Target, a phage protein: MEAYKERFIKEYTELSERITKLDNMIKKYEEGTLDFTPDCPLDLLIRQSYYMELYRKVLEKRASYEHINIKGV

Starting binder, a 119-residue nanobody (VHH): EVQLVESGGGLVQPGGSLRLSCAASGFSFDLYYMSWVRQAPGKGLEWIGRIKISGSTNYNPSLKSLVTISRDNSKNTLYLQMNSLRAEDTATYYCARNFGGLANVFDIWGQGTTVTVSS

This is the structural model for those sequences.
Amino acid sequence: MEAYKERFIKEYTELSERITKLDNMIKKYEEGTLDFTPDCPLDLLIRQSYYMELYRKVLEKRASYEHINIKGV
Amino acid sequence: EVQLVESGGGLVQPGGSLRLSCAASGFSFDLYYMSWVRQAPGKGLEWIGRIKISGSTNYNPSLKSLVTISRDNSKNTLYLQMNSLRAEDTATYYCARNFGGLANVFDIWGQGTTVTVSS
């Protein structure tokens, strides 16, 4: 497998994991079940998650054009 | 022209169910978080929930058990499913486009659709 495709899959996987972790924290914050107060405003964290999702959507589109299999990741 | 148009409102009996639709046009719908917001007569706006680009949702905790938000990006349509409706759910329901991923900032609103829960 081409080395850049391995790096691409890793980037996509790590991005997806970071999105999930950030989203879990945001969800707990909005539900009132978070056990600490983040230093950042909630709106900034939601905005960060939004940009990460846009980036992931671009990676998914690239994967289709470049024949990189990210299904199952 | 960017537009959001809600439909599906009307009269429903207590305990009933209703699905609202929001047709989006004039923008890349699949690149935006979308929200539902309602306003009961004489009351302020109440945020119902948000759906993200991935289709994941965040809900107002007081409404979480009553509502489900979904999206069909191929039809540029946002949905709100409501179950076990009560008289207190009588309101005008708005779909809104979230600005830049901000939780409480909406730059485009629909005209609203009215739901009346009454015997």

The site was a helical surface of the target. One stretch presented D23, K27, E30 and E31, and another ran from D43 to K57, with the nonpolar surfaces of I46, Y50 and L54 lying among charged residues such as R47 and E53. The starting nanobody contacted the site through all three CDR loops and framework residue K64. Numbering is sequential along each chain and follows no antibody scheme.

All structures and binding outcomes here were computational predictions, and none was measured. Each mutant was compared with the parent sequence, meaning the best design up to that point.

The first mutation, K52D in CDR2, had a negative predicted effect. The lysine had formed a salt bridge with target D23 and rested against target E53. Aspartate put a negative charge between these acidic residues, and repulsion probably explained why the mutant could not be placed reliably on the target.

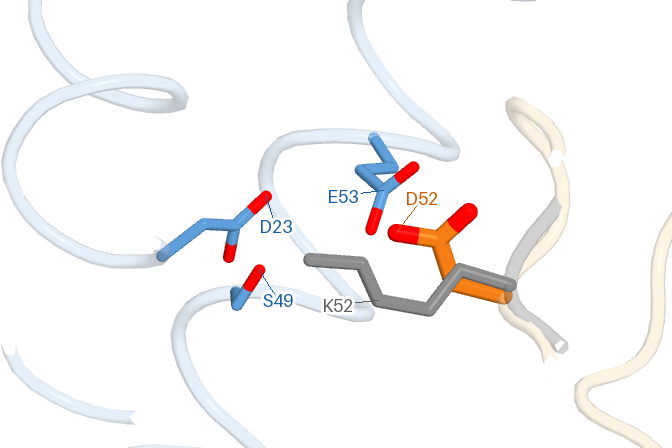
K52D near target D23, S49 and E53, with the old side chain in gray, the new one in orange and target residues in blue. Throughout, dashed lines are the polar contacts of just the one model drawn; only those that persist from model to model count as bonds in the text.

With I53W, at the next CDR2 position, the modelled interface deteriorated sharply. Isoleucine had nestled against target Y50, E53 and L54, whereas the tryptophan mutant had no dependable binding geometry. Both side chains are hydrophobic, so the likelier problem was the size and rigidity of the indole ring.

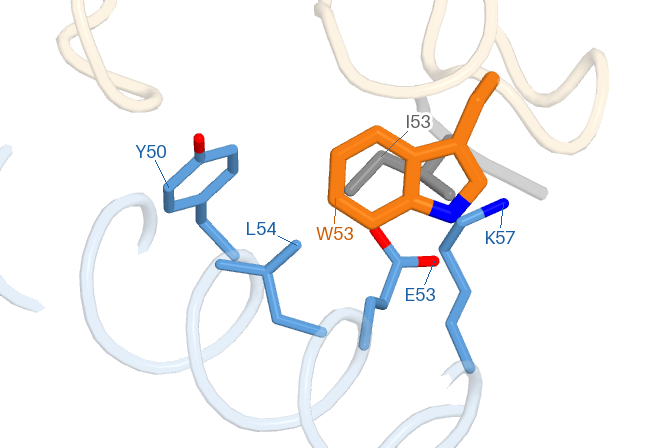
I53W with target Y50, E53, L54 and K57.

T57W, also in CDR2, was predicted to be tolerated. Threonine had only grazed target K27, and tryptophan found no consistent partner, suggesting that this side chain lay largely outside the interface. The salt bridge from binder K64 to target E31 disappeared at no evident cost. With nothing gained, the parent sequence kept T57.

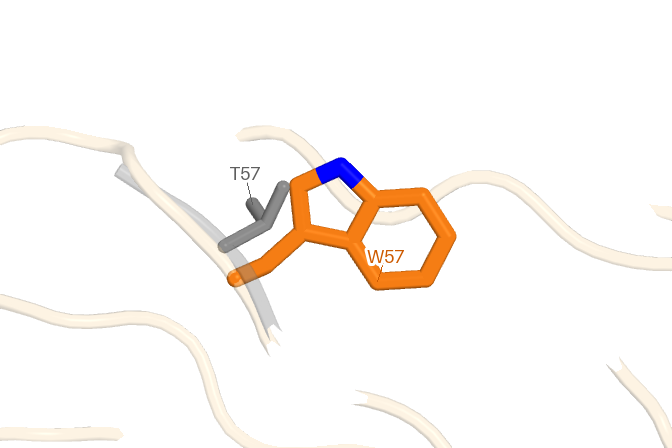
T57W, with no target residue near enough to be drawn.

The predicted effect of S54K in CDR2 was strongly negative. Serine had hydrogen-bonded to target E53 through both its backbone and its hydroxyl. Lysine might seem a natural partner for glutamate, but no trustworthy complex emerged. A long side chain may not have fitted where the loop approached the helix so closely.

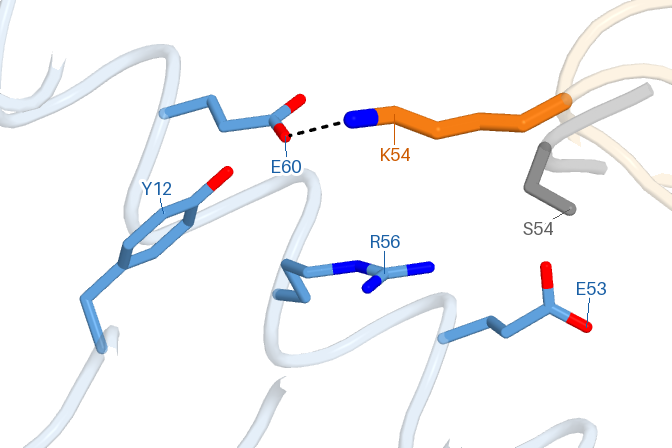
S54K with target Y12, E53, R56 and E60.

I53P in CDR2 and G101E in CDR3 were made together and were predicted to be severely damaging. Binder I53 had lain against target Y50, E53 and L54, while G101 had only skimmed target I46, R47 and Y50. The mutant's placement was too uncertain to assign new contacts. Proline could have distorted CDR2, and glutamate could have crowded CDR3, but the two effects could not be separated.

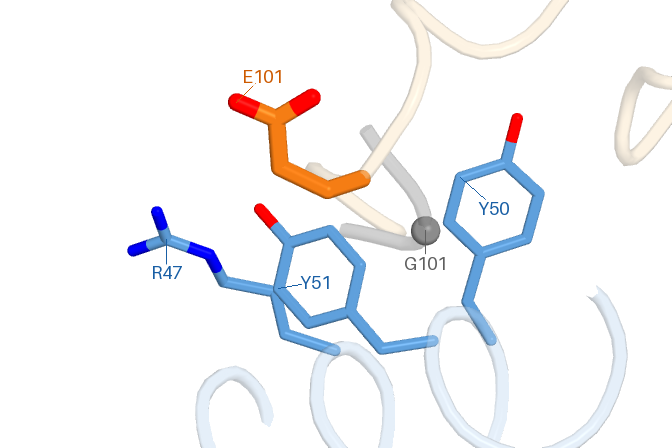
G101E, one mutation of the pair, with target R47, Y50 and Y51.

R50Y, at the start of CDR2, made the modelled interface deteriorate. The arginine had formed a salt bridge with target E30, which a neutral tyrosine cannot do. Loss of that charge pair was a plausible cause, although the mutant gave no reliable pose in which to check it.

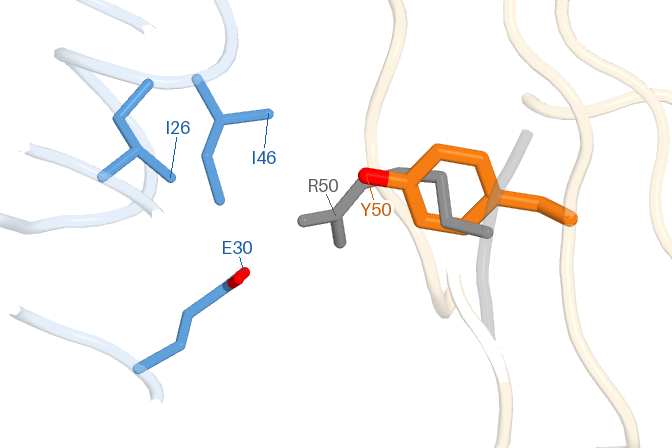
Binder R50Y with target I26, E30 and I46.

Combining Y32M in CDR1 with I53W had a strongly negative predicted effect. Binder Y32 had made only glancing contact with target Y50, in contrast to the close packing of I53, and the mutant's position on the target was unresolved. I53W alone had already produced a large loss, so this result said little about methionine at position 32.

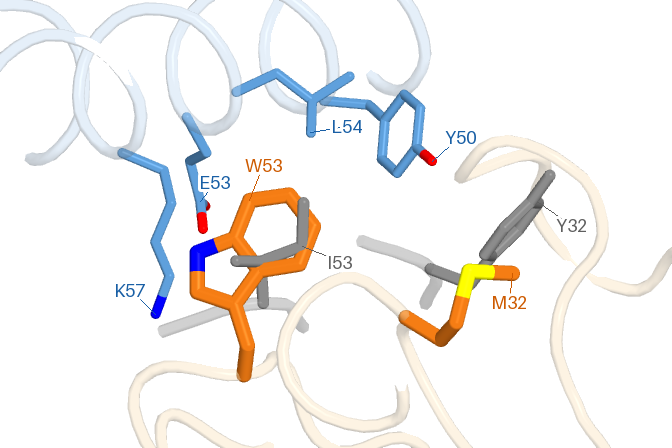
I53W and Y32M with target Y50, E53, L54 and K57.

With L102S in CDR3, the modelled interface improved. Leucine had leaned on target D43 and R47, placing a nonpolar group against charged residues. Serine instead hydrogen-bonded to D43, the residue already held by the backbone of binder A103. A small hydrogen-bond donor appeared to suit this polar patch better, and S102 entered the parent sequence.

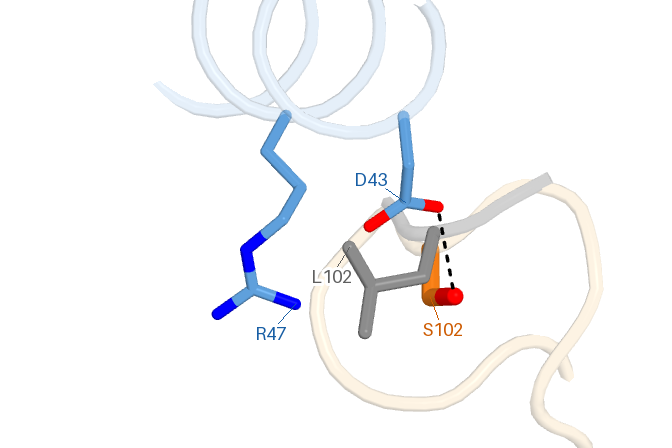
L102S with target D43 and R47.

N104D, further along CDR3, left the modelled interface about as good as before. Asparagine had scarcely reached target D43. Aspartate brought a like charge close to it, and the salt bridge between binder D30 and target K57 was also lost. Neither change carried a clear penalty, perhaps because both were peripheral. The mutation was not kept.

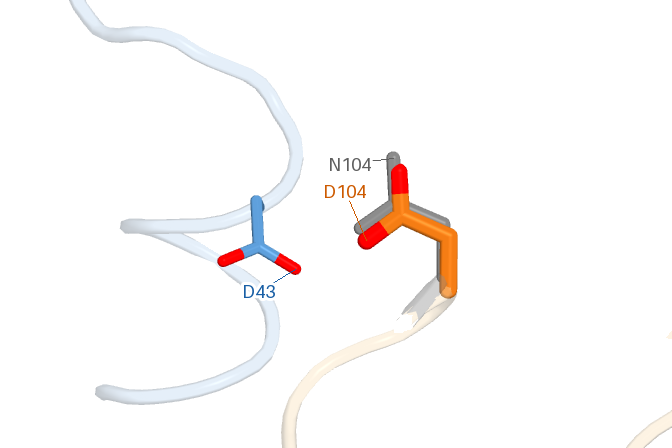
N104D with target D43.

The predicted effect of K52Y was neutral. In the parent sequence, K52 now formed salt bridges with target D23 and E53 and a hydrogen bond with target S49. Tyrosine only brushed these residues and target I26 and I46. Elsewhere, binder N58 gained packing against target K27, and binder S54 lost its side-chain hydrogen bond to target E53. The contacts did not readily explain why giving up the salt bridges cost so little. K52 stayed.

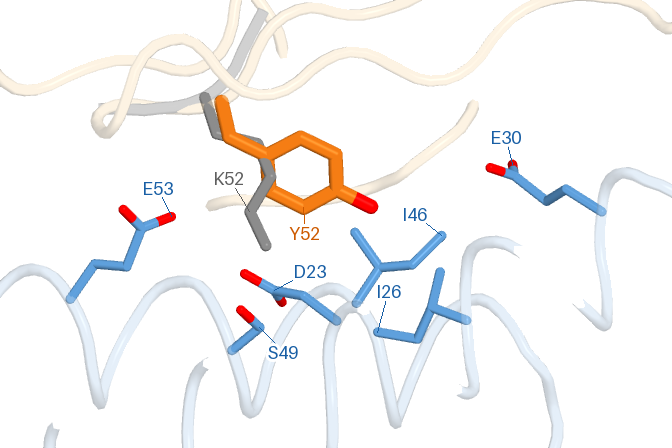
K52Y with target D23, I26, E30, I46, S49 and E53.

The pair Y33I in CDR1 and I53N in CDR2 was predicted to be highly damaging. Binder Y33 had packed against target I46 and Y50 while hydrogen-bonding to target E53 and the backbone of Y50. Binder I53 had covered the adjoining surface out to target K57. No credible bound arrangement was found for the mutant. Removing an aromatic ring and its hydroxyl while making position 53 polar probably undermined this shared patch, though neither mutation could be blamed individually.

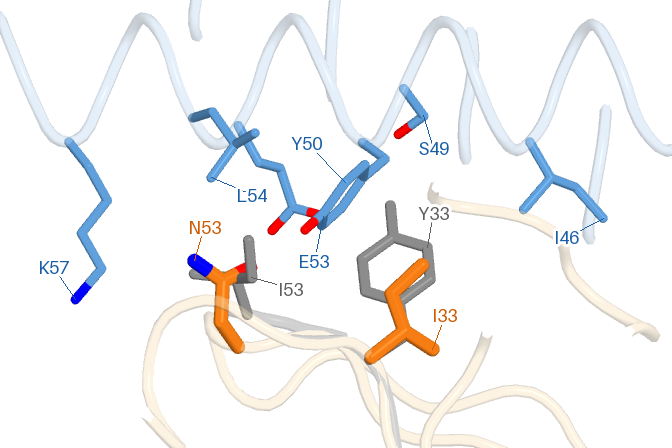
Y33I and I53N laid onto the pose of the parent sequence, with target I46, S49, Y50, E53, L54 and K57.

K52R was predicted to be strongly advantageous. Arginine kept the lysine's salt bridges to target D23 and E53, its hydrogen bond to target S49 and its packing against E53. It also packed against D23, and binder N58 settled against target K27. The longer side chain and broad guanidinium group probably spanned the space between the acids better than lysine did. R52 joined S102 in the parent sequence.

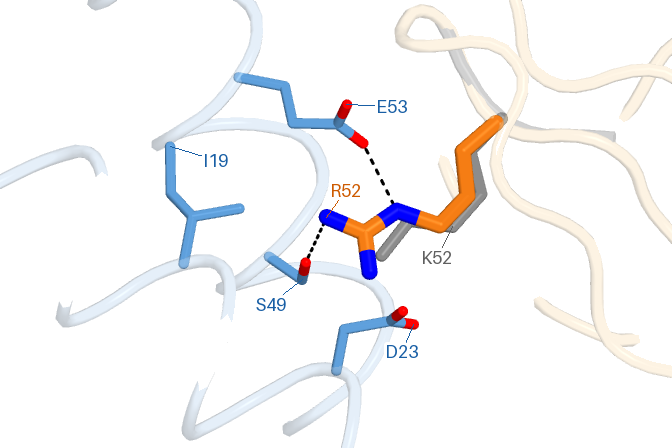
K52R with target I19, D23, S49 and E53.

Y32L in CDR1 made no appreciable difference to predicted binding. Leucine, like tyrosine, touched target Y50 only lightly, so the aromatic ring seemed to contribute little. Binder D30 lost its salt bridge to target K57, and binder L31 lost its packing against the same residue, without a net penalty. The parent sequence retained Y32.

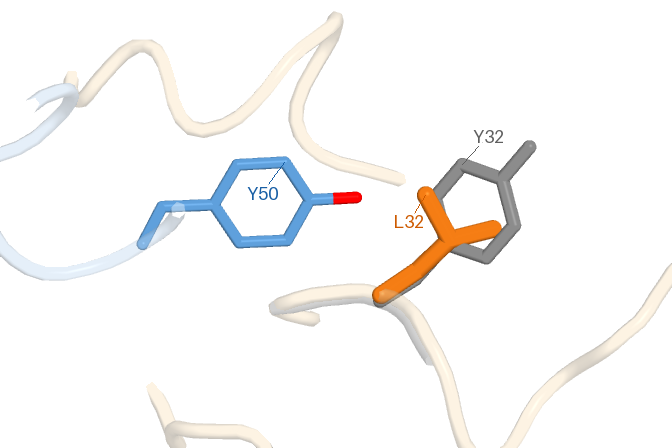
Y32L with target Y50.

When R52K and S56D were combined in CDR2, the modelled interface deteriorated. Lysine preserved the salt bridges but gave up the packing against target D23. Binder S56 had hydrogen-bonded to target D23 and K27, whereas aspartate set a negative charge beside D23. Binder Y33, N58 and P61 also lost packing against target E53, K27 and E31, respectively. Repulsion may have contributed, but the return to lysine could have accounted for the decline by itself.

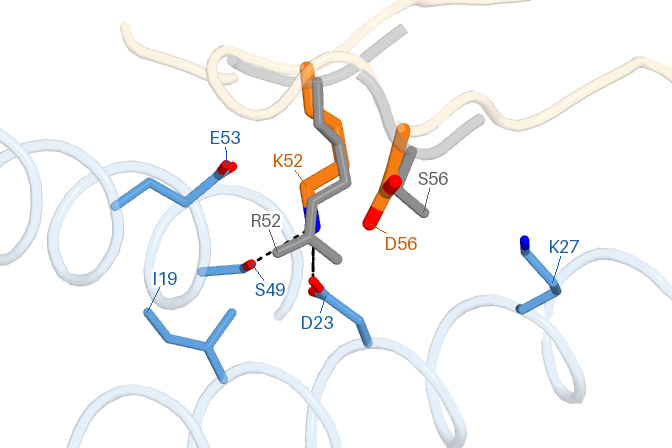
R52K and S56D with target I19, D23, K27, S49 and E53.

For S54T, the predicted effect was strongly negative. Threonine kept a side-chain hydrogen bond to target E53, but the bond from the binder backbone was gone. Its extra methyl group may have prevented the loop from sitting close to the helix. Together with S54K, this suggested that the position had very little spare room, even for a conservative replacement.

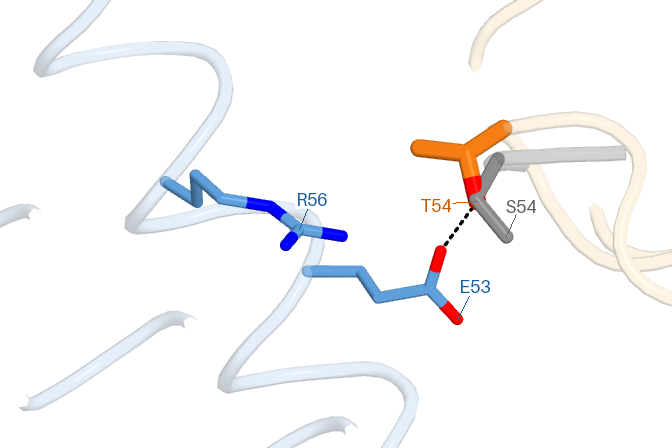
S54T with target E53 and R56.

R52A caused a large deterioration of the modelled interface. Alanine hardly reached target E53 and made none of the arginine's salt bridges or its hydrogen bond to target S49. Binder D30 and L31 lost contacts with target K57, and binder Y33 stopped packing against target E53. New packing between binder N58 and target E30 did not compensate. Since tyrosine had matched lysine earlier, reach and bulk probably mattered here alongside charge.

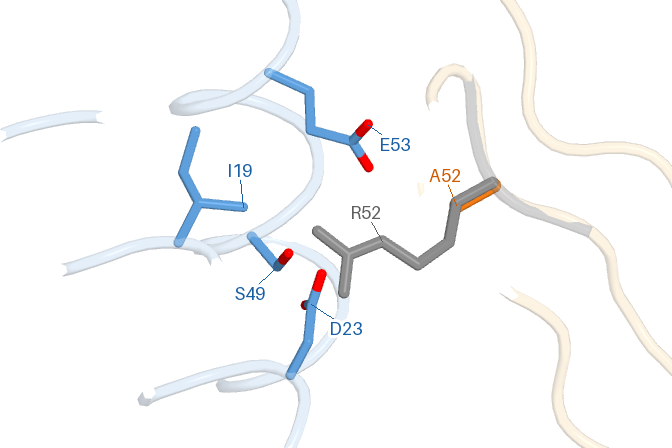
R52A with target I19, D23, S49 and E53.

R50Y was tested again, now alongside R52 and S102, and was predicted to be damaging. This time the new contacts could be read: tyrosine packed against target I46, as arginine had, and against target E30, but a hydrogen bond replaced the salt bridge to E30. Binder R52 gained contacts with target I26 and E30 while losing its packing against D23. Binder Y33 lost its hold on target E53 and bonded to the backbone of target I46. The mutation thus seemed both to remove a charge pair and to unsettle its neighbours.

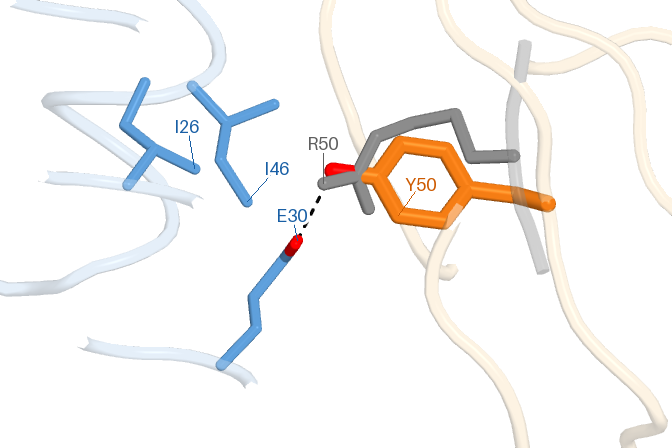
Binder R50Y in the R52 and S102 background, with target I26, E30 and I46.

I53V had a negative predicted effect. Valine, one carbon smaller, still met target Y50, E53 and K57 but no longer packed against target L54. Binder Y33 also lost its packing against target E53. Read alongside I53W, this pointed to a narrow size range, with valine too short to cover the patch and tryptophan too large to fit.

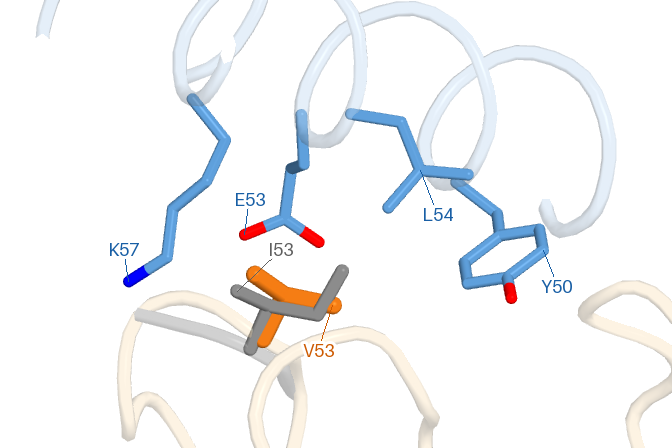
I53V with target Y50, E53, L54 and K57.

I53L in CDR2 and G100Y in CDR3 were made together, and the modelled interface improved. Leucine maintained the packing against target Y50, E53, L54 and K57. Glycine had only skirted target R47, Y50 and Y51, whereas the new tyrosine packed against Y50. Binder S54 lost its side-chain hydrogen bond to target E53 but kept the backbone one. Fuller burial of target Y50 was a plausible explanation, although neither mutation was tested alone. Both were carried forward.

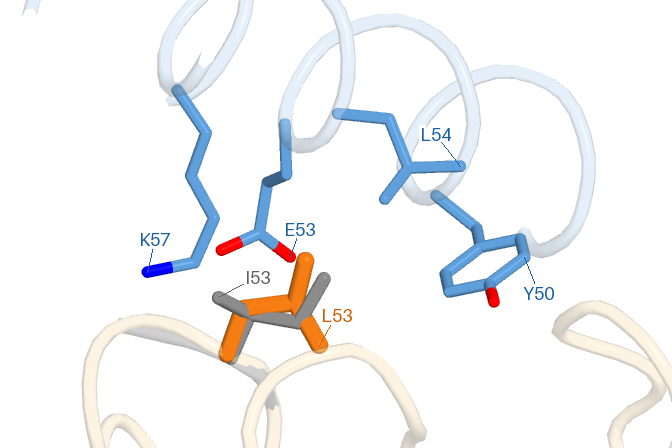
I53L, one mutation of the pair, with target Y50, E53, L54 and K57.

The best design overall carried K52R, I53L, G100Y and L102S. Its interface was modelled with confidence and was predicted to be far better than that of the starting nanobody.

Final sequence: EVQLVESGGGLVQPGGSLRLSCAASGFSFDLYYMSWVRQAPGKGLEWIGRIRLSGSTNYNPSLKSLVTISRDNSKNTLYLQMNSLRAEDTATYYCARNFYGSANVFDIWGQGTTVTVSS

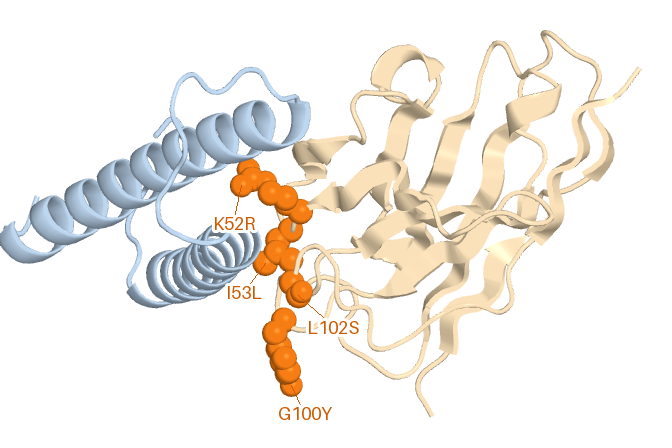
The whole final complex, with the target in pale blue, the binder in pale orange and the side chains that differ from the start as orange spheres.

Overall, the predictions favored a binder that covered the nonpolar patch around target Y50 and L54 while offering positive charges and hydrogen-bond donors to the surrounding acids. CDR2 carried much of this interface. Arginine was preferred at binder position 50, opposite target E30, and at position 52, between target D23 and E53. Position 53 did best with a medium-sized aliphatic residue, isoleucine or leucine, that reached target L54. Position 54 favored serine, whose small size appeared to preserve the backbone hydrogen bond to target E53.

Outside CDR2, the best model used binder L31, Y33 and Y100 around target Y50, although their individual contributions were not isolated. At binder position 102, a small polar side chain able to bond with target D43 was preferred over leucine. Binder positions 32, 57 and 104 accepted the single replacements tried but offered no gain. The predictions argued against an acidic or very short side chain at binder position 52, tyrosine in place of arginine at 50, an oversized or undersized residue at 53, and added bulk at 54.